Mutating a minibinder against a Bacillales DUF6440 protein

The surface this binder covers on the DUF6440 domain-containing protein from Bacillales is built mostly from beta strands, with exposed isoleucine, leucine and methionine side chains and a stretch of backbone available for hydrogen bonding. The structures and the effects of mutations are all inferred by computation, not measured.

Target sequence: MLFKKTNKEIEVDRFEVKSVQDIPSLGRITILVDRETGVHYMQTWVGTGGGVTPLLDEHGKVIIEKPFR

Starting binder, 88 residues: SEVRRRAHVEFEVRDDFGKIHPATADIFEETFPDGSLAYSALPASPGIRAAAPFPLSARSVDEAVRQGKLLGSAMVILMARIRREAAQ

Predicted complex (target, then binder):
Amino acid sequence: MLFKKTNKEIEVDRFEVKSVQDIPSLGRITILVDRETGVHYMQTWVGTGGGVTPLLDEHGKVIIEKPFR
Amino acid sequence: SEVRRRAHVEFEVRDDFGKIHPATADIFEETFPDGSLAYSALPASPGIRAAAPFPLSARSVDEAVRQGKLLGSAMVILMARIRREAAQ
């Protein structure tokens, strides 16, 4: 955690790794969930320089984990 | 820079539970002022898609198509696992 904040600062475990797959030609593909909002992200790491973006449902809305309703 | 869609691929993904999912990937090529190229892929399947293209290491459209299909397959497989667990 590099940010200086008192109360309400983001904890280091705010993002949960929900699923991971290693693909030799692409590196590591990870699905993360923001524990505070429930939003799901896909992240690529190594190999291609990486990227992170939200995952959307069939309605174009961000996918939110059921327990965060 | 200039971005063009160079390919739209349709394929099937088998998840860990035996279900077959249709999937697509759009392949984009970005041409920079110095003539260099970069590729990215935007994967989708019913009920899930990426909000923005992911950068690829590919150096050709054919390589980008292969990487895009792998990326889309991983997205579908991983999300199927998450959804199965959430339904428990």

The binder initially holds on in two ways. Its Arg49, Ala51 and Ala52, in a strand and the following loop, form backbone hydrogen bonds to target Leu56, Pro54 and Thr53, while its Phe54 rests nearby. Its helix lays Gln67, Leu71, Ala74, Met75, Leu78, Met79 and Ile82 across a patch that includes target Leu26, Ile29, Ile31 and Met42.

The first variant is L70P+A74H, in the helix. Leu70 grazes target Ile23, Ser25 and Leu26, and Ala74 sits against target Ile29. The pair ranks worse than the start. His74 reaches target Gln21 and Ile23 as well as Ile29, but binder Leu78 loses target Val20. Proline may strain the helix or histidine may crowd it, and the two effects cannot be separated.

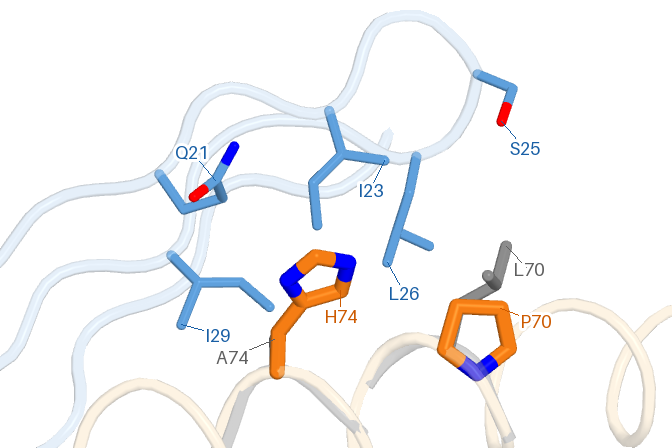
L70P+A74H near target Gln21, Ile23, Leu26 and Ile29, with old side chains gray, new ones orange and target residues blue. Throughout, dashed lines are the polar contacts of just the one model drawn; some don't hold up in repeat predictions, and the text doesn't count them.

R81I replaces a helix arginine that lightly brushes target Ser19 and Val20. It is predicted to be deleterious. Ile81 makes no lasting target contact, so a long, charged, helix-friendly residue may suit this rim position better than a branched hydrophobic one.

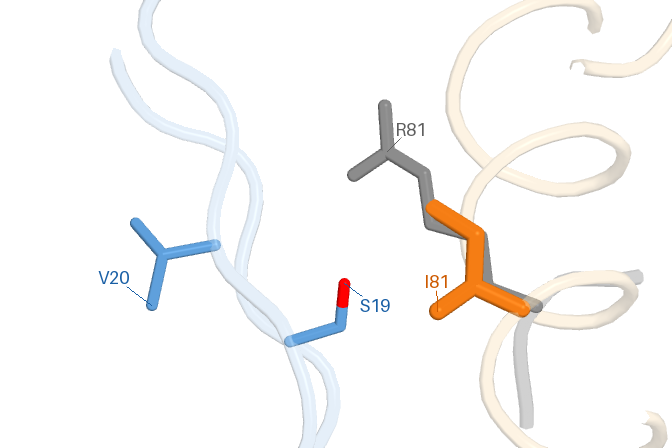
R81I beside target Ser19 and Val20.

S57T+R81F changes the same arginine along with loop residue Ser57, which has no stable partner on the target. The combination is computed to be unfavorable. Thr57 meets target Val46 and binder Met79 gains target Leu55, but Phe81 finds no partner and binder Leu78 loses target Val20. Removing the arginine could again be the cost, although this variant does not isolate it.

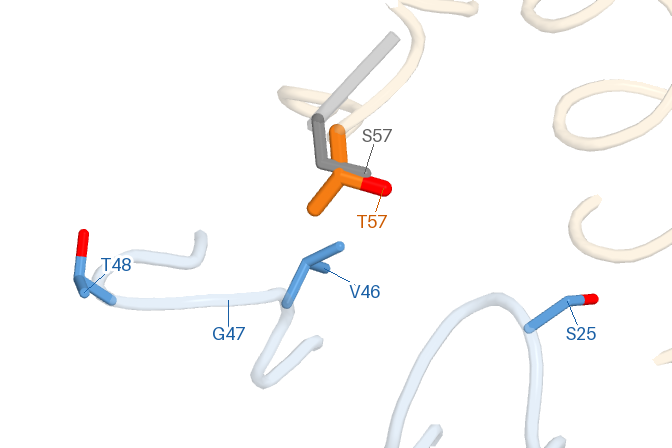
S57T with target Ser25, Val46, Gly47 and Thr48.

I82V trims a helix residue that lies against target Lys18, Ser19 and Ile31. This is expected to enhance affinity, and the variant becomes the best design so far. Val82 keeps target Lys18 and Ile31 but gives up Ser19, and binder Met79 comes off Ile31. The contacts alone do not explain the gain, though the smaller hydrophobic group may fit more easily.

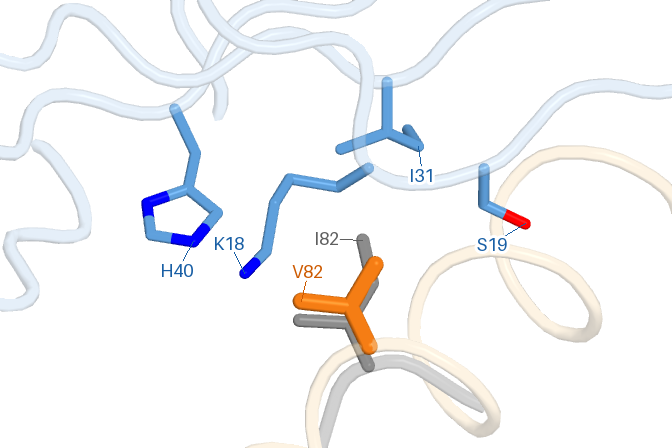
I82V among target Lys18, Ser19, Ile31 and His40.

With Val82 carried forward, L70D puts an acid where leucine skims target Ile23, Ser25 and Leu26. The change is predicted to be neutral and is not kept. Asp70 hydrogen bonds to target Ser25, but at a presumably exposed edge that bond may be worth little more than one to water.

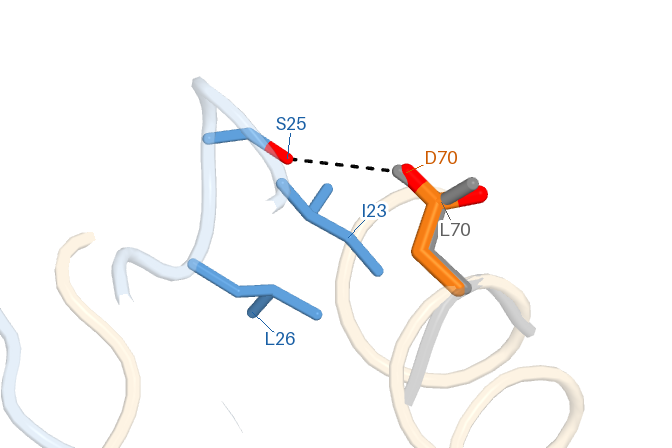
L70D next to target Ile23, Ser25 and Leu26.

L71Y enlarges the neighboring helix residue, which nestles against target Leu26 and Met42. It ranks far worse than the best design so far. Tyr71 touches target Leu26, Ile29 and Thr44 but no longer Met42. A rigid ring with a polar tip probably fits this hydrophobic spot poorly.

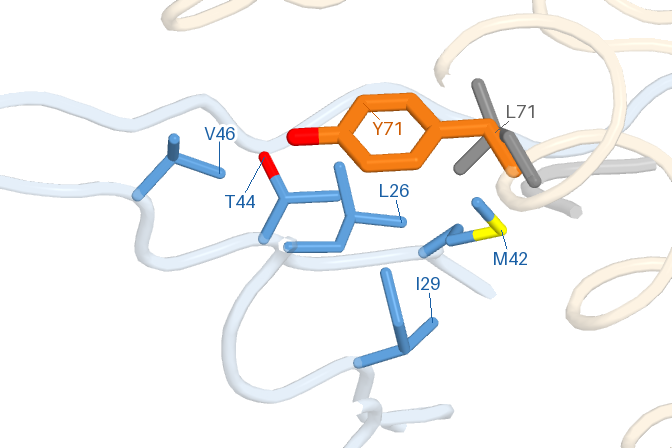
L71Y with target Leu26, Ile29, Met42 and Thr44.

V82E introduces a charge where valine contacts target Lys18 and Ile31. Affinity is expected to fall sharply. Glu82 stays against Lys18 but loses Ile31, and binder Leu78 loses target Val20. Gains elsewhere, including a hydrogen bond from binder Gln67 to the backbone of target Ser25, do not compensate. Despite the nearby lysine, the position seems to need nonpolar contact with Ile31.

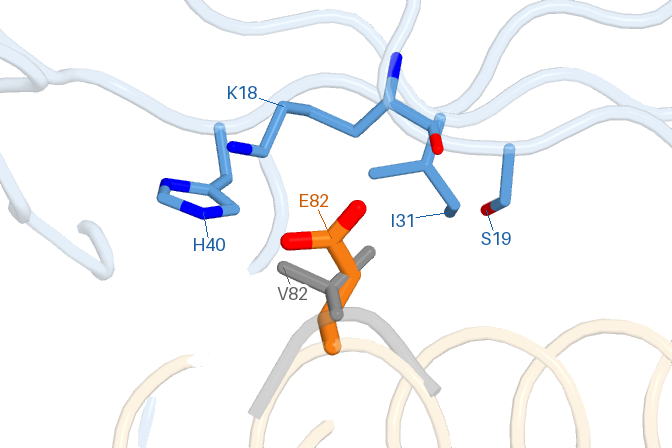
V82E near target Lys18, Ser19, Ile31 and His40.

L78V shortens a helix leucine that spans target Ser19, Val20, Gln21, Ile29 and Ile31. The result is computed to be strongly unfavorable. Val78 retains only Gln21 and Ile31, although binder Ala74 and Met79 pick up contacts. Valine likely lacks the reach to bridge these strands, and it is also a poorer helix former.

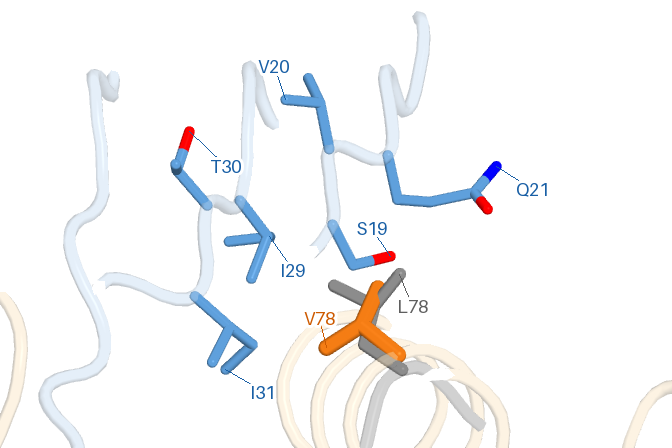
L78V over target Ser19, Val20, Gln21, Ile29 and Ile31.

V82S swaps the valine on target Lys18 and Ile31 for a small polar residue. This variant ranks worse. Ser82 keeps only Lys18, and new salt bridges from binder Arg83 to target Glu65 and from binder Glu85 to target Lys18 do not rescue it. As with glutamate, losing the hydrophobic contact with Ile31 is the likely cause.

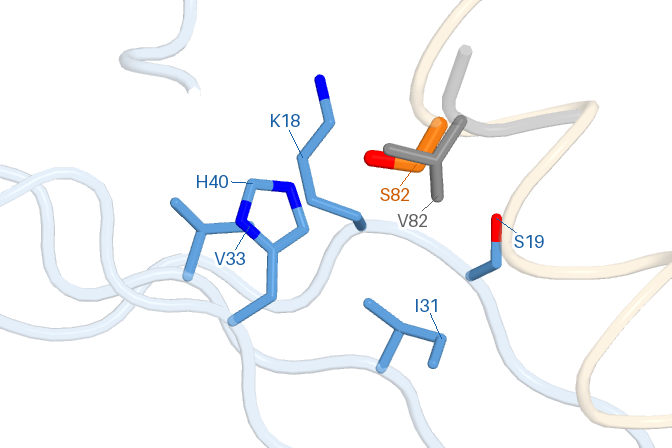
V82S with target Lys18, Ile31, Val33 and His40.

R49F+L70R alters both strand and helix. Arg49 pairs its backbone with target Leu56 and also leans on that residue, while Leu70 sits loosely by target Ile23, Ser25 and Leu26. Together they are predicted to be highly deleterious. Phe49 preserves the Leu56 interactions and adds target Asp57 and Glu58, Arg70 meets target Ile23, and binder Ile48 loses target Ile63. Trading a positive charge for a greasy ring beside two acids is a plausible penalty, but Arg70 may contribute.

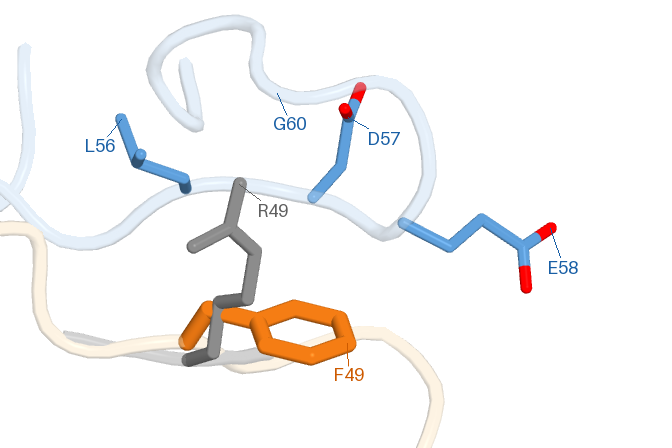
R49F alongside target Leu56, Asp57, Glu58 and Gly60.

G47E+R49E replaces that arginine on target Leu56 and a loop glycine in faint contact with target Leu56, Asp57, Glu58 and Ile63. It is expected to reduce affinity greatly. The binder can no longer be placed reliably, so its new contacts are unknown. Repulsion from target Asp57 and Glu58 is one possible reason, and loss of glycine's backbone freedom is another.

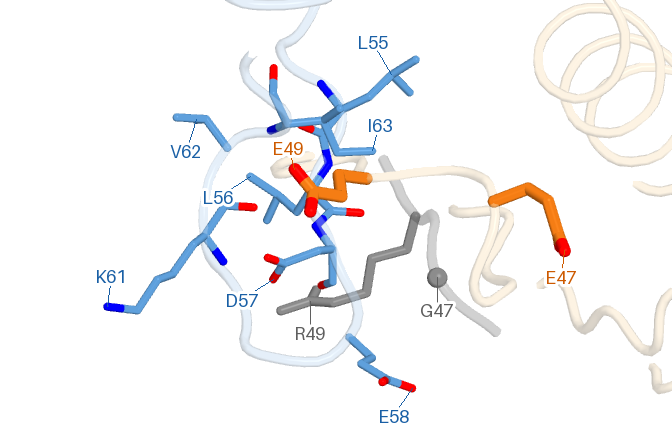
G47E+R49E overlaid on the earlier design's pose, near target Leu56, Asp57, Glu58 and Ile63.

M79I puts a branched side chain where a helix methionine rests on target His40. The mutation is computed to be unfavorable. Ile79 only grazes target Ile31, His40 and Leu55, which suggests that methionine's length and flexibility help close the gap.

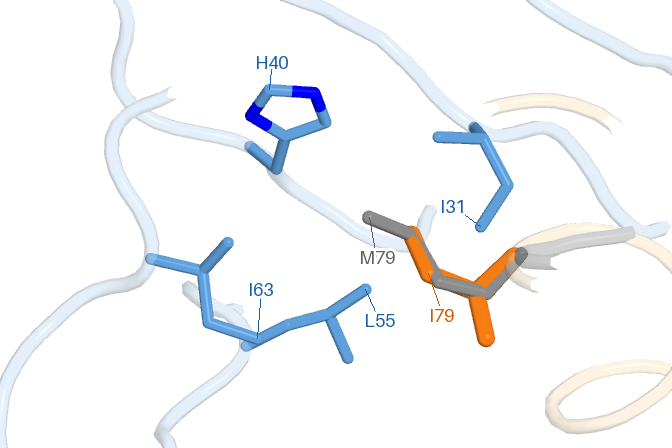
M79I among target Ile31, His40, Leu55 and Ile63.

Q67A+R81S shrinks two helix residues: Gln67, which lies on target Leu26, and Arg81, at the fringe of target Ser19 and Val20. The design ranks worse. Ala67 hardly reaches Leu26 and Ser81 has no persistent contact, though binder Met79 gains target Leu55. Either truncation could be responsible.

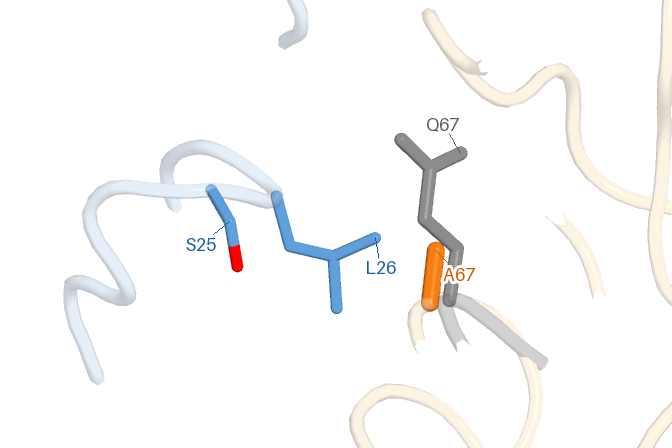
Q67A beside target Ser25 and Leu26.

I48V+I77T changes a strand isoleucine seated on target Leu55 and Ile63 and a helix isoleucine that just reaches target Gln21. The pair is predicted to be beneficial, and both mutations join Val82 in the best design so far. Val48 keeps the same partners, while Thr77 makes no steady contact. The contacts offer no clear explanation. A more polar rim or an easier strand fit might help, but neither mutation can be credited alone.

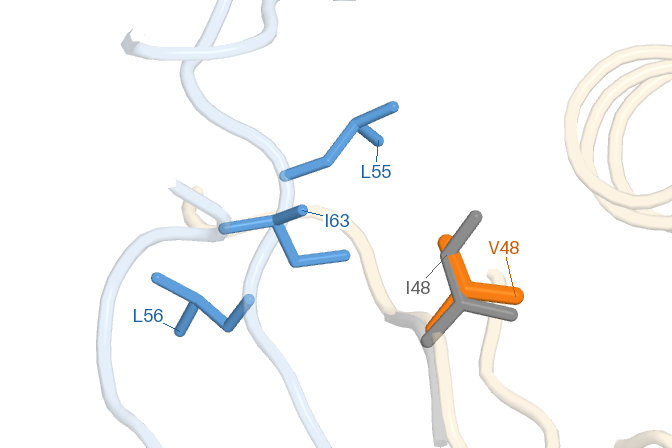
I48V with target Leu55, Leu56 and Ile63.

On that background, L71R places a charge where leucine contacts target Leu26 and Met42. A large drop in affinity is expected. Arg71 touches target Met42 and Thr44 but leaves Leu26, and binder Phe54 loses target Gln43. Burying a charge is probably costly, and arginine, like tyrosine, fails to hold both of leucine's partners.

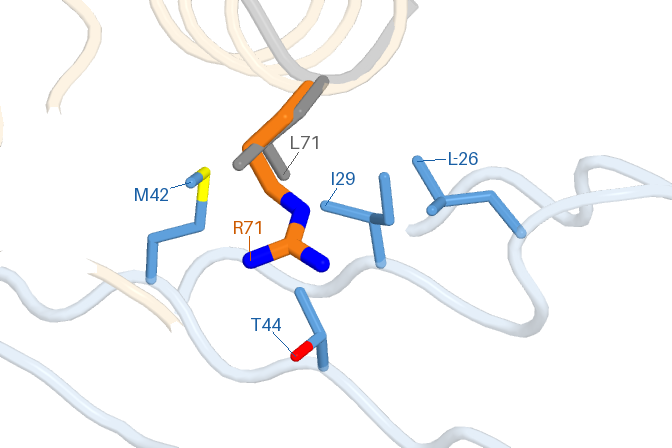
L71R near target Leu26, Ile29, Met42 and Thr44.

F54M exchanges the loop phenylalanine that covers target Met42, Gln43, Thr44, Gly51, Val52 and Thr53. It is computed to be favorable and is kept. Met54 retains all of these except Gln43, and binder Leu71 gains target Ile29. A flexible hydrophobic chain may let the loop and helix settle together better than a rigid ring does.

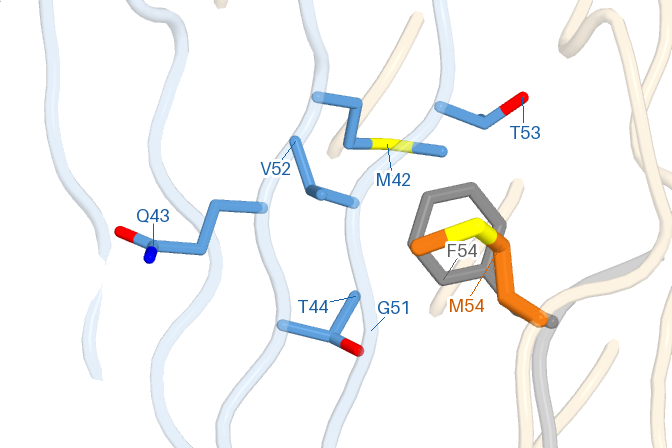
F54M over target Met42, Gln43, Thr44, Gly51, Val52 and Thr53.

The best design overall is I48V+F54M+I77T+I82V. It ranks far better than the start, and its interface is predicted with confidence.

Final sequence: SEVRRRAHVEFEVRDDFGKIHPATADIFEETFPDGSLAYSALPASPGVRAAAPMPLSARSVDEAVRQGKLLGSAMVTLMARVRREAAQ

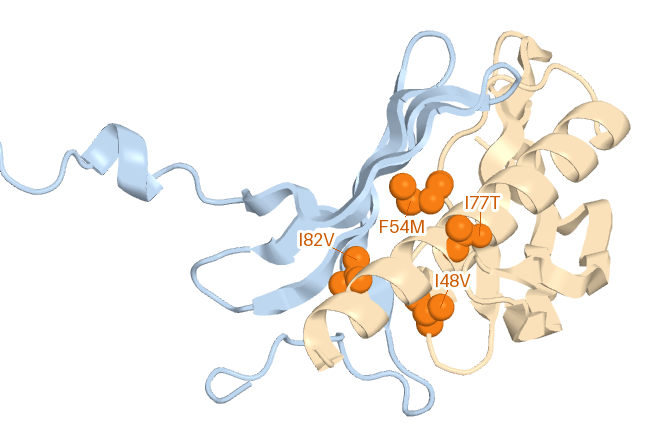
The final complex, with the target pale blue, the binder pale orange and side chains that differ from the start as orange spheres.

For this target, the predictions favor a backbone-bonded segment next to a closely fitted hydrophobic helix. Binder positions 49, 51 and 52 supply the hydrogen bonds, with valine at 48 on target Leu55 and Ile63, and methionine preferred to phenylalanine at 54. Along the helix, they favor leucine at 71 and 78, methionine at 79 and a small hydrophobic valine at 82. Binder Gln67, Ala74 and Met75 complete that face, though none is tested alone.

At the binder's rim, position 70 tolerates aspartate, while arginine looks worth keeping at 81 and, less certainly, at 49 near the target's acidic loop. The predictions argue against tyrosine or arginine at 71, shorter branched residues at 78 and 79, polar residues at 82, and paired acids at 47 and 49. They reward size and chemical fit more consistently than added contacts.